# Nanobody variants against a DUF448 domain-containing protein

The starting design was a nanobody (VHH) modelled against a DUF448 domain-containing protein from Solirubrobacterales, which it met with CDR2, parts of the other CDRs and one framework face. All structures and binding effects described here are computed estimates that experiments would have to confirm.

Target sequence, possibly one domain of the protein: MVVVARSPIRTCVGCRSTHPQNQLVRLAAHEGHVVPDPARALPGRGAYVCGAACLEQAVKRRALPRAFRQKVAIPVDLVESIG

Starting design: EVQLLESGGGEVQPGGSLRLSCAASGFSISSYVMSWYRQAPGKQREWVSTILTGGRTFYAESVKGRFTISRDNAKNTLYLQMSSLRAEDTAVYYCATFGVRSPGSGLGPNEAYWGQGTLVTVKP

Backbone model:
């Protein structure tokens, strides 16, 4: 029997496609800044992206403030940091 | 192969200081997000601090002003300088990275590599 942990389905805020959460990068808002949260250890609402290209798309579309329901600053090196 | 090896833990009195090290191999720490987490006995793992590839740092509120994350890219080593330690800082401390791809790992883009941890005990 394969015990498949049911990963919640999340929508990538960049490309708008749905994926299991374990295939997406979680981002969190911390003190008004977007930070990567790969261990899902930060509290609060998350935003999910497939990777760096989708994060760039989300930034261009201003999707992150909407996803977090607050104003957020996006570190200049965040896209590079996502890989 | 990706490895993260923490060291520098030990026993310390309240108000004391320790520096933790995390030696990385199999990837360049300058190219990836590096983070510290901690887990006290019987509690969930807690985020402590993160450094981005460009050097921007973030800290959990509980450690801000007392802990400093840094790295030495030439030594491929991440550090956590801890000062003004308190009993509630007692935990196993882990370094972690994500987004690193290794052949055969099976890890997705949001999965992290973890070290084995180093114990910090702040005596009551």
């Amino acid at each position: 029997m394969v015990v498949v942990a049911r990963s919640p389905i999340r929508t990538c805020v960049g490309c708008r496609s749905t994926h299991p959460q374990n295939q997406l990068v979680r981002l969190a808002a911390h003190e008004g800044h977007v930070v990567p949260d790969p261990a899902r250890a930060l509290p609060g609402r998350g935003a999910y992206v497939c990777g760096a290209a989708c994060l760039e798309q989300a930034v261009k579309r201003r999707a992150l403030p909407r996803a977090f329901r607050q104003k957020v600053a996006i570190p200049v090196d965040l896209v590079e940091s996502i890989g | 192969e990706v490895q993260l090896l923490e060291s520098g833990g030990g026993e310390v009195q309240p108000g004391g200081s320790l520096r933790l090290s995390c030696a990385a191999s199999g990837f360049s720490i300058s190219s990836y997000v590096m983070s510290w987490y901690r887990q006290a006995p019987g509690k969930q793992r807690e985020w402590v601090s993160t450094i981005l590839t460009g050097g921007r740092t973030f800290y959990a509120e509980s450690v801000k002003g007392r802990f400093t994350i840094s790295r030495d890219n030439a030594k491929n080593t991440l550090y956590l300088q801890m000062s003004s330690l308190r009993a509630e800082d007692t935990a196993v401390y882990y370094c972690a990275t994500f987004g690193v791809r290794s052949p055969g790992s099976g890890l997705g883009p949001n999965e992290a590599y973890w070290g084995q941890g180093t114990l910090v005990t702040v005596k009551p």

Residues are numbered sequentially along each chain, not by an antibody scheme. In CDR2, L52 lay against target P36, P75, D77 and S81, T53 met the target helix at E80 and S81, and F58 covered target H33, V35 and P75. In CDR3, F98 sat among target V25, P36, P38 and I82. From the framework, Y37, W47 and W114 rested on target H30 and the A39 to L42 loop, while K64 formed a salt bridge with target E31.

1. With T53V, predicted binding improved. Threonine had hydrogen-bonded to target S81 through both side chain and backbone. Valine kept the backbone bond and the packing against target E80 and S81, while binder P109 drew away from target Q23. The two side chains are similar in shape, so the hydroxyl may not have repaid the cost of removing it from water. This design became the current lead.

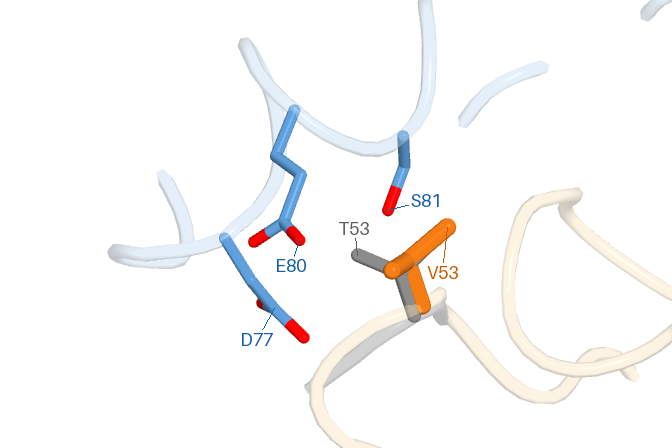
T53V beside target D77, E80 and S81, with the old side chain in gray, the new one in orange and target residues in blue. Only one of the repeated predictions is pictured each time, with dashes for its possible hydrogen bonds; the text goes by what most predictions agree on, which may be fewer bonds.

2. Against the current lead, L52F with G54N and G55N was predicted to lose heavily on binding. The variant could not be placed reliably on the target. Phenylalanine may have crowded leucine's site between target P36 and P75, or the turn beside target D77 may have needed glycine's flexibility, but the replacements were not separated.

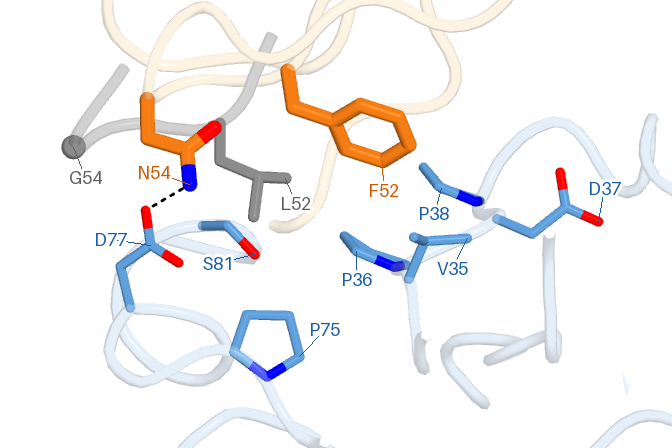
L52F and G54N near target P36, P75, D77 and S81.

3. When F98W was introduced, the modelled complex was weaker. In the lead, phenylalanine rested on target P38, and tryptophan reached both P38 and A39. The wider contact did not explain the loss, although the larger ring may have fitted this loop less comfortably.

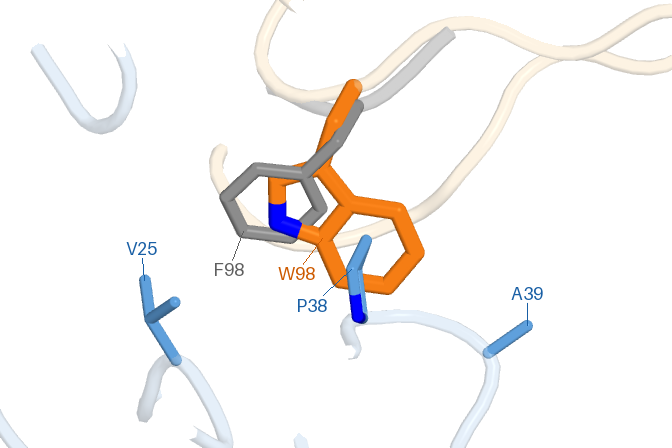
F98W with target V25, P38 and A39.

4. With F58Y, predicted binding weakened sharply. Tyrosine kept target H33 and V35 but exchanged P75 for H30, and binder R56 moved against that proline. Since only a hydroxyl was added, this largely nonpolar site seemed to suit a ring without a polar tip.

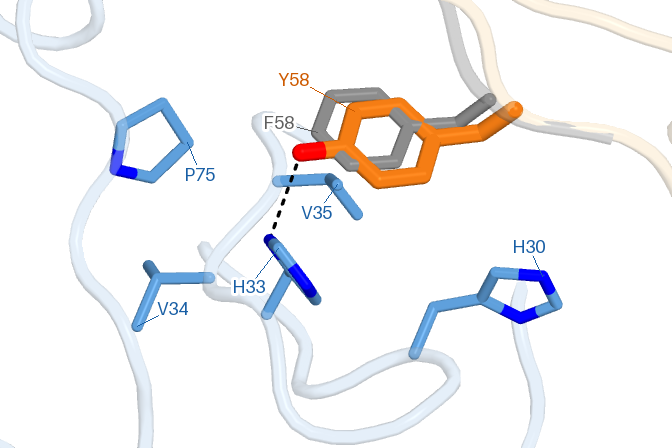
F58Y with target H30, H33, V35 and P75.

5. Against the current lead, G55N likely tied on computed binding. Glycine had only grazed target D77, whereas asparagine made a backbone hydrogen bond to it, with no evident benefit. This suggested that G55N alone had not caused the loss in design 2. It was not carried forward.

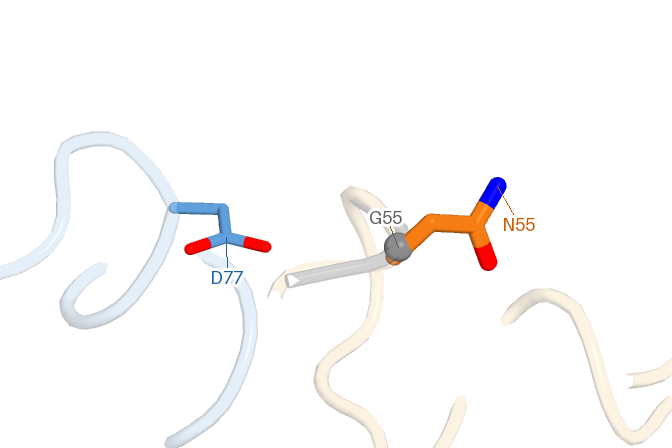
G55N beside target D77.

6. When F98H was introduced, the predicted complex was much weaker. Histidine still lay against target P38, but binder F58 lost target P75. A smaller, more polar ring probably made a poorer partner for the nonpolar face of P38.

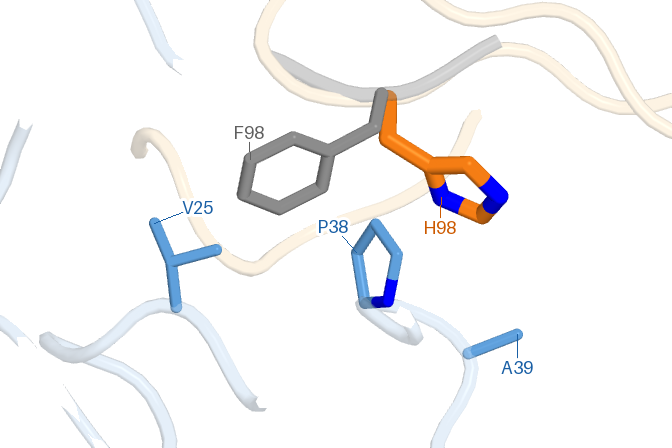
F98H with target V25, P38 and A39.

7. With F58W and R101K, computed binding fell steeply. Like tyrosine, tryptophan gained target H30 and gave up P75. Lysine did not keep arginine's contact with target G83, and binder R56 lost its hydrogen bond to target H33. The bulky ring may have disturbed CDR2, though either replacement could have contributed.

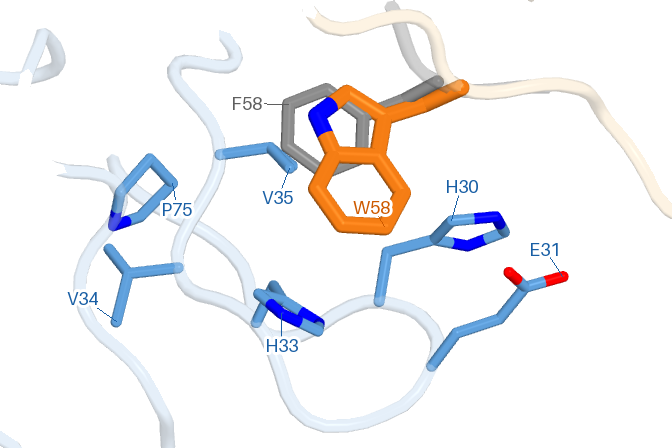
F58W among target H30, H33, V35 and P75.

8. Against the current lead, L52Y with Y59T and N110F was expected to lose by a wide margin. No dependable binding arrangement emerged. In the lead, the Y59 backbone had bonded to target H30, and N110 to the backbone of target Q21 and L24. A phenylalanine side chain cannot make such bonds, and tyrosine may have been too large for leucine's site.

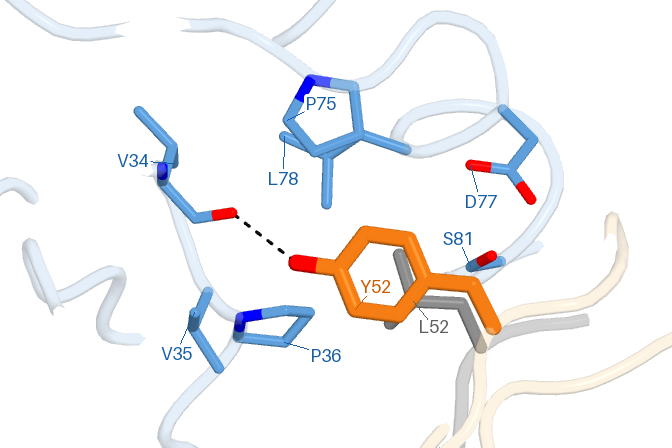
L52Y among target P36, P75, D77 and S81.

9. When G54R, F58L and Y59D were introduced, the complex was predicted to be far weaker, and its geometry was uncertain. The replacements removed the ring covering target H33, V35 and P75, and put charges at two positions whose backbones had bonded to target D77 and H30. Their separate effects remained unknown.

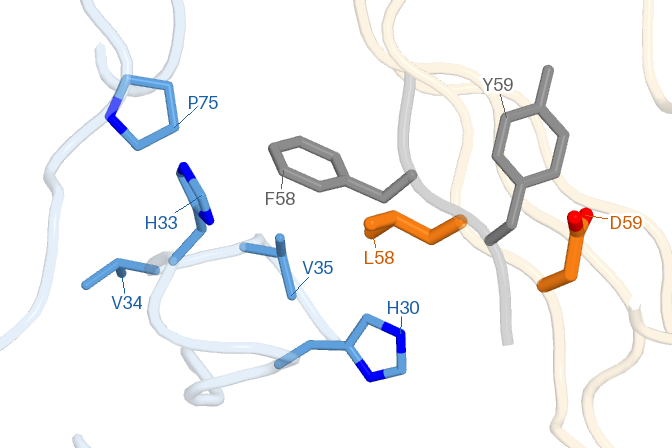
F58L and Y59D near target H30, H33, V35 and P75.

10. With L52H alone, predicted binding weakened greatly, and the nanobody found no well-defined position. Leucine had fitted among target P36, P75, D77 and S81. The two prolines probably favored its aliphatic shape over a flat, polar ring.

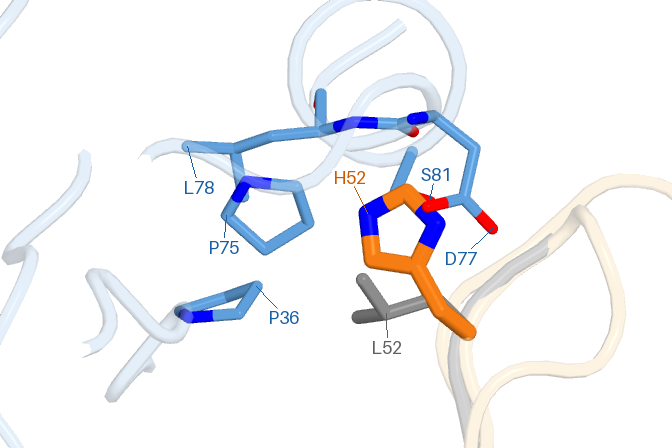
L52H, laid onto the earlier design's pose, with target P36, P75, D77 and S81.

11. Against the current lead, V53R with R101T likely lost on modelled binding. R53 kept valine's contacts and added a hydrogen bond to the backbone of target E80, while T101 let go of target G83. That loss, or the cost of ordering a long arginine side chain, may have outweighed the new bond.

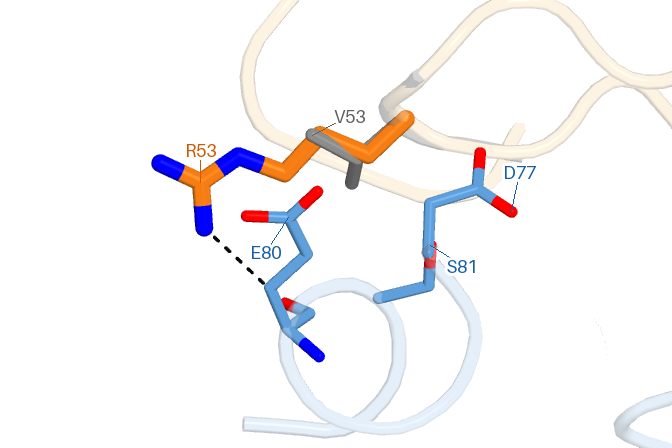
V53R beside target D77, E80 and S81.

12. When S28T and P109R were introduced, the computed complex was tighter. Binder position 28 made no lasting contact before or after. Proline had only brushed target Q23, whereas arginine hydrogen-bonded to the backbone of target C50 and G83. Its long reach was a plausible explanation, though it was not tested alone. Both replacements joined V53 in the current lead.

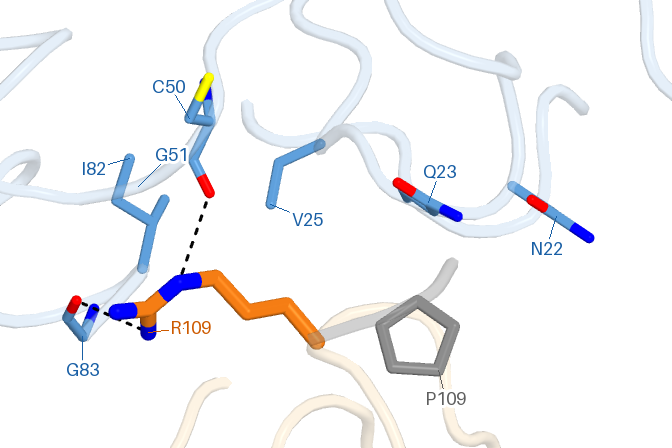
P109R with target N22, Q23, C50 and G83.

13. With F58I, predicted binding dropped sharply. Isoleucine touched target H30 and V35 but left H33 and P75, and binder L52 also lost target P75 and S81. The shorter, branched side chain apparently could not span the patch, and the effect on L52 suggested that the two binder residues seated together.

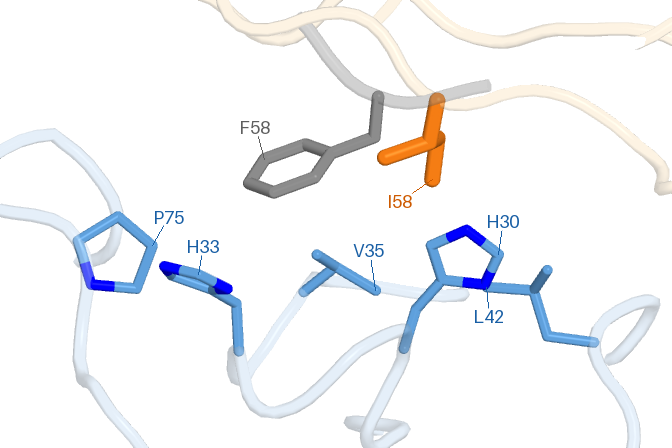
F58I among target H30, H33, V35 and P75.

14. Against the current lead, L52R with G54L was predicted to lose badly, and the model gave no trustworthy placement. Arginine would have brought a charge between target P36 and P75, while leucine may have strained the glycine turn. Any attraction to nearby target D77 was apparently not enough to compensate.

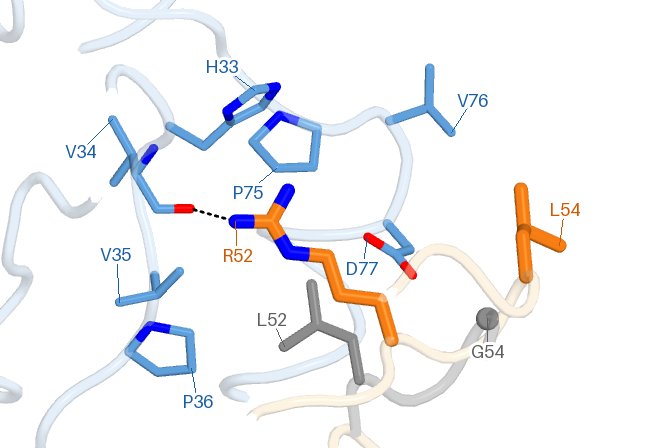
L52R and G54L near target P36, P75 and D77.

15. When L52D and R109L were introduced, the modelled complex was far weaker and had no settled orientation. Aspartate would have set a negative charge beside target D77 and removed nonpolar contact with the prolines. Leucine could not reproduce arginine's bonds to target C50 and G83. Either change may have mattered.

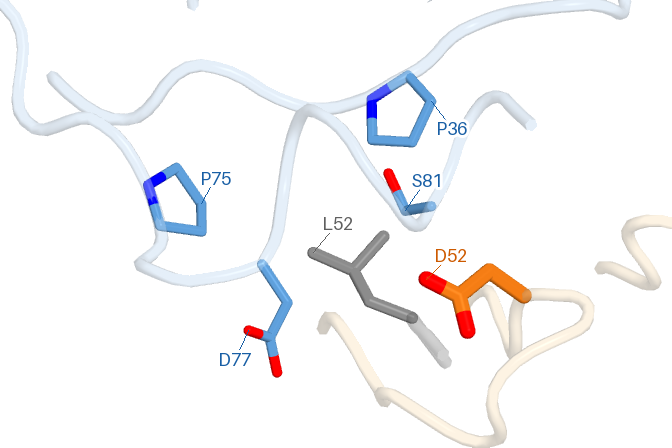
L52D with target P36, P75, D77 and S81.

16. With L52F, V53Y and N110T, expected binding weakened severely, and the new contacts could not be assigned. Two rings replaced compact side chains near target S81, and the asparagine bonded to the backbone of target L24 was removed. Crowding in CDR2 was plausible but unproven.

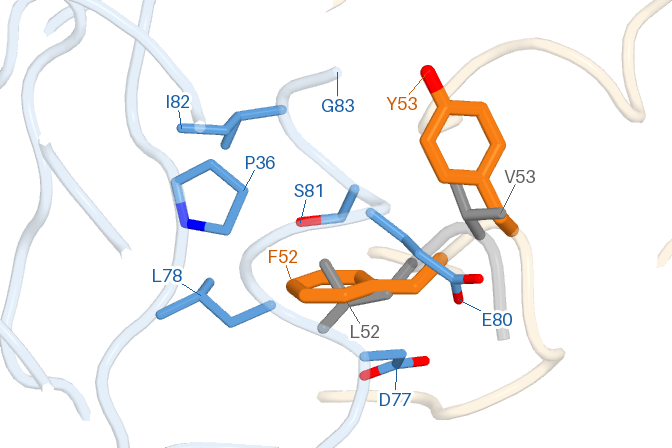
L52F and V53Y near target P36, D77, E80 and S81.

17. Against the current lead, F58I with Y59W and R109Y lost heavily on predicted binding. I58 again missed target H33 and P75, W59 lacked the backbone bond to target H30, and Y109 only skimmed target N22 in place of arginine's bonds. The nanobody shifted, with its W47 moving from target H30 to A41 and its L52 leaving target P75. F58I had already been costly alone and may have explained much of this.

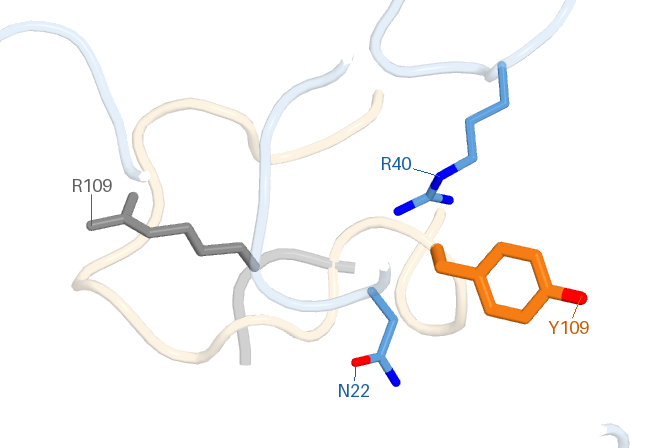
R109Y near target N22 and R40, with the old binder laid onto the new pose.

18. When R56T, Y59S and R109N were introduced, the predicted complex was tighter. R56 had made only glancing contact with target H33, P75 and D77, whereas threonine hydrogen-bonded to D77 through both backbone and side chain. S59 kept the backbone bond to target H30, and binder V33 and F58 gained target P36 and H30, respectively. N109 had no persistent contact, so arginine's bonds were dispensable in this combination. A short hydroxyl donor beside target D77 seemed the likeliest benefit, though no variant isolated it. All three replacements entered the current lead.

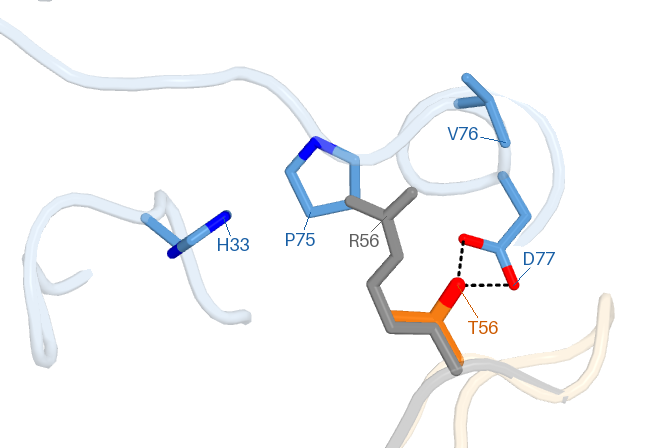
R56T with target H33, P75, V76 and D77.

19. With G54S and S102T, computed binding weakened greatly, leaving no reliable model of the complex. Binder S102 had made no regular target contact, while the G54 backbone had bonded to target D77. Suspicion therefore fell on G54S, since glycine allows turn geometries that other residues resist, but G54 was never replaced alone.

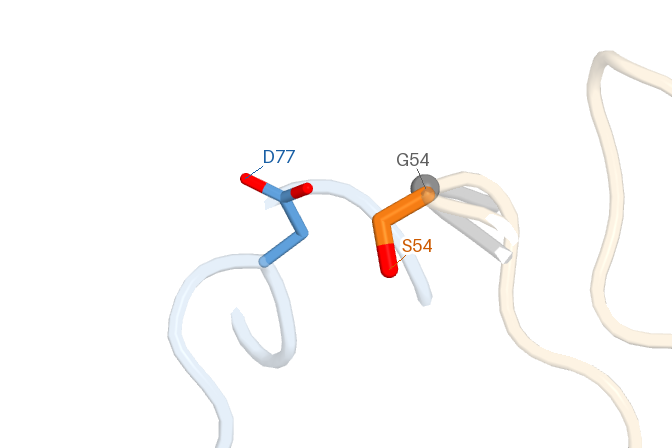
G54S beside target D77.

Design 18 was the best overall, differing from the start by S28T, T53V, R56T, Y59S and P109N. It was predicted to bind far better than the starting design, and its interface was modelled with confidence.

Final design: EVQLLESGGGEVQPGGSLRLSCAASGFTISSYVMSWYRQAPGKQREWVSTILVGGTTFSAESVKGRFTISRDNAKNTLYLQMSSLRAEDTAVYYCATFGVRSPGSGLGNNEAYWGQGTLVTVKP

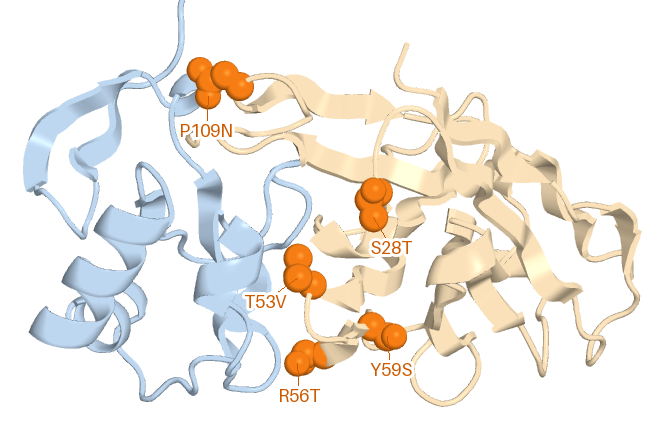
The whole final complex, with the target in pale blue, the binder in pale orange and side chains that differ from the start as orange spheres.

The predictions favored an interface built around a closely fitted CDR2. They preferred leucine at binder position 52, against target P36 and P75, and phenylalanine at 58, across target H30, H33, V35 and P75. Valine at binder position 53 suited the target helix at E80 and S81. Target D77 was best served by the binder's G54, G55 and T56 turn, which offered backbone bonds and a small hydroxyl group, although asparagine was tolerated at 55. Binder position 59 bonded through its backbone, and serine sufficed there. Outside CDR2, the models favored binder F98 against target P38, over either tryptophan or histidine. Binder V33, Y37, W47, K64 and W114 also made contacts but were never varied.

The predictions argued against rings or charges at binder position 52, against larger, hydroxylated or aliphatic side chains at 58 and, on the evidence of combined replacements only, against giving up binder G54 or N110. An added contact was not enough to improve predicted binding, and the favored designs all kept L52 and F58 seated on the target.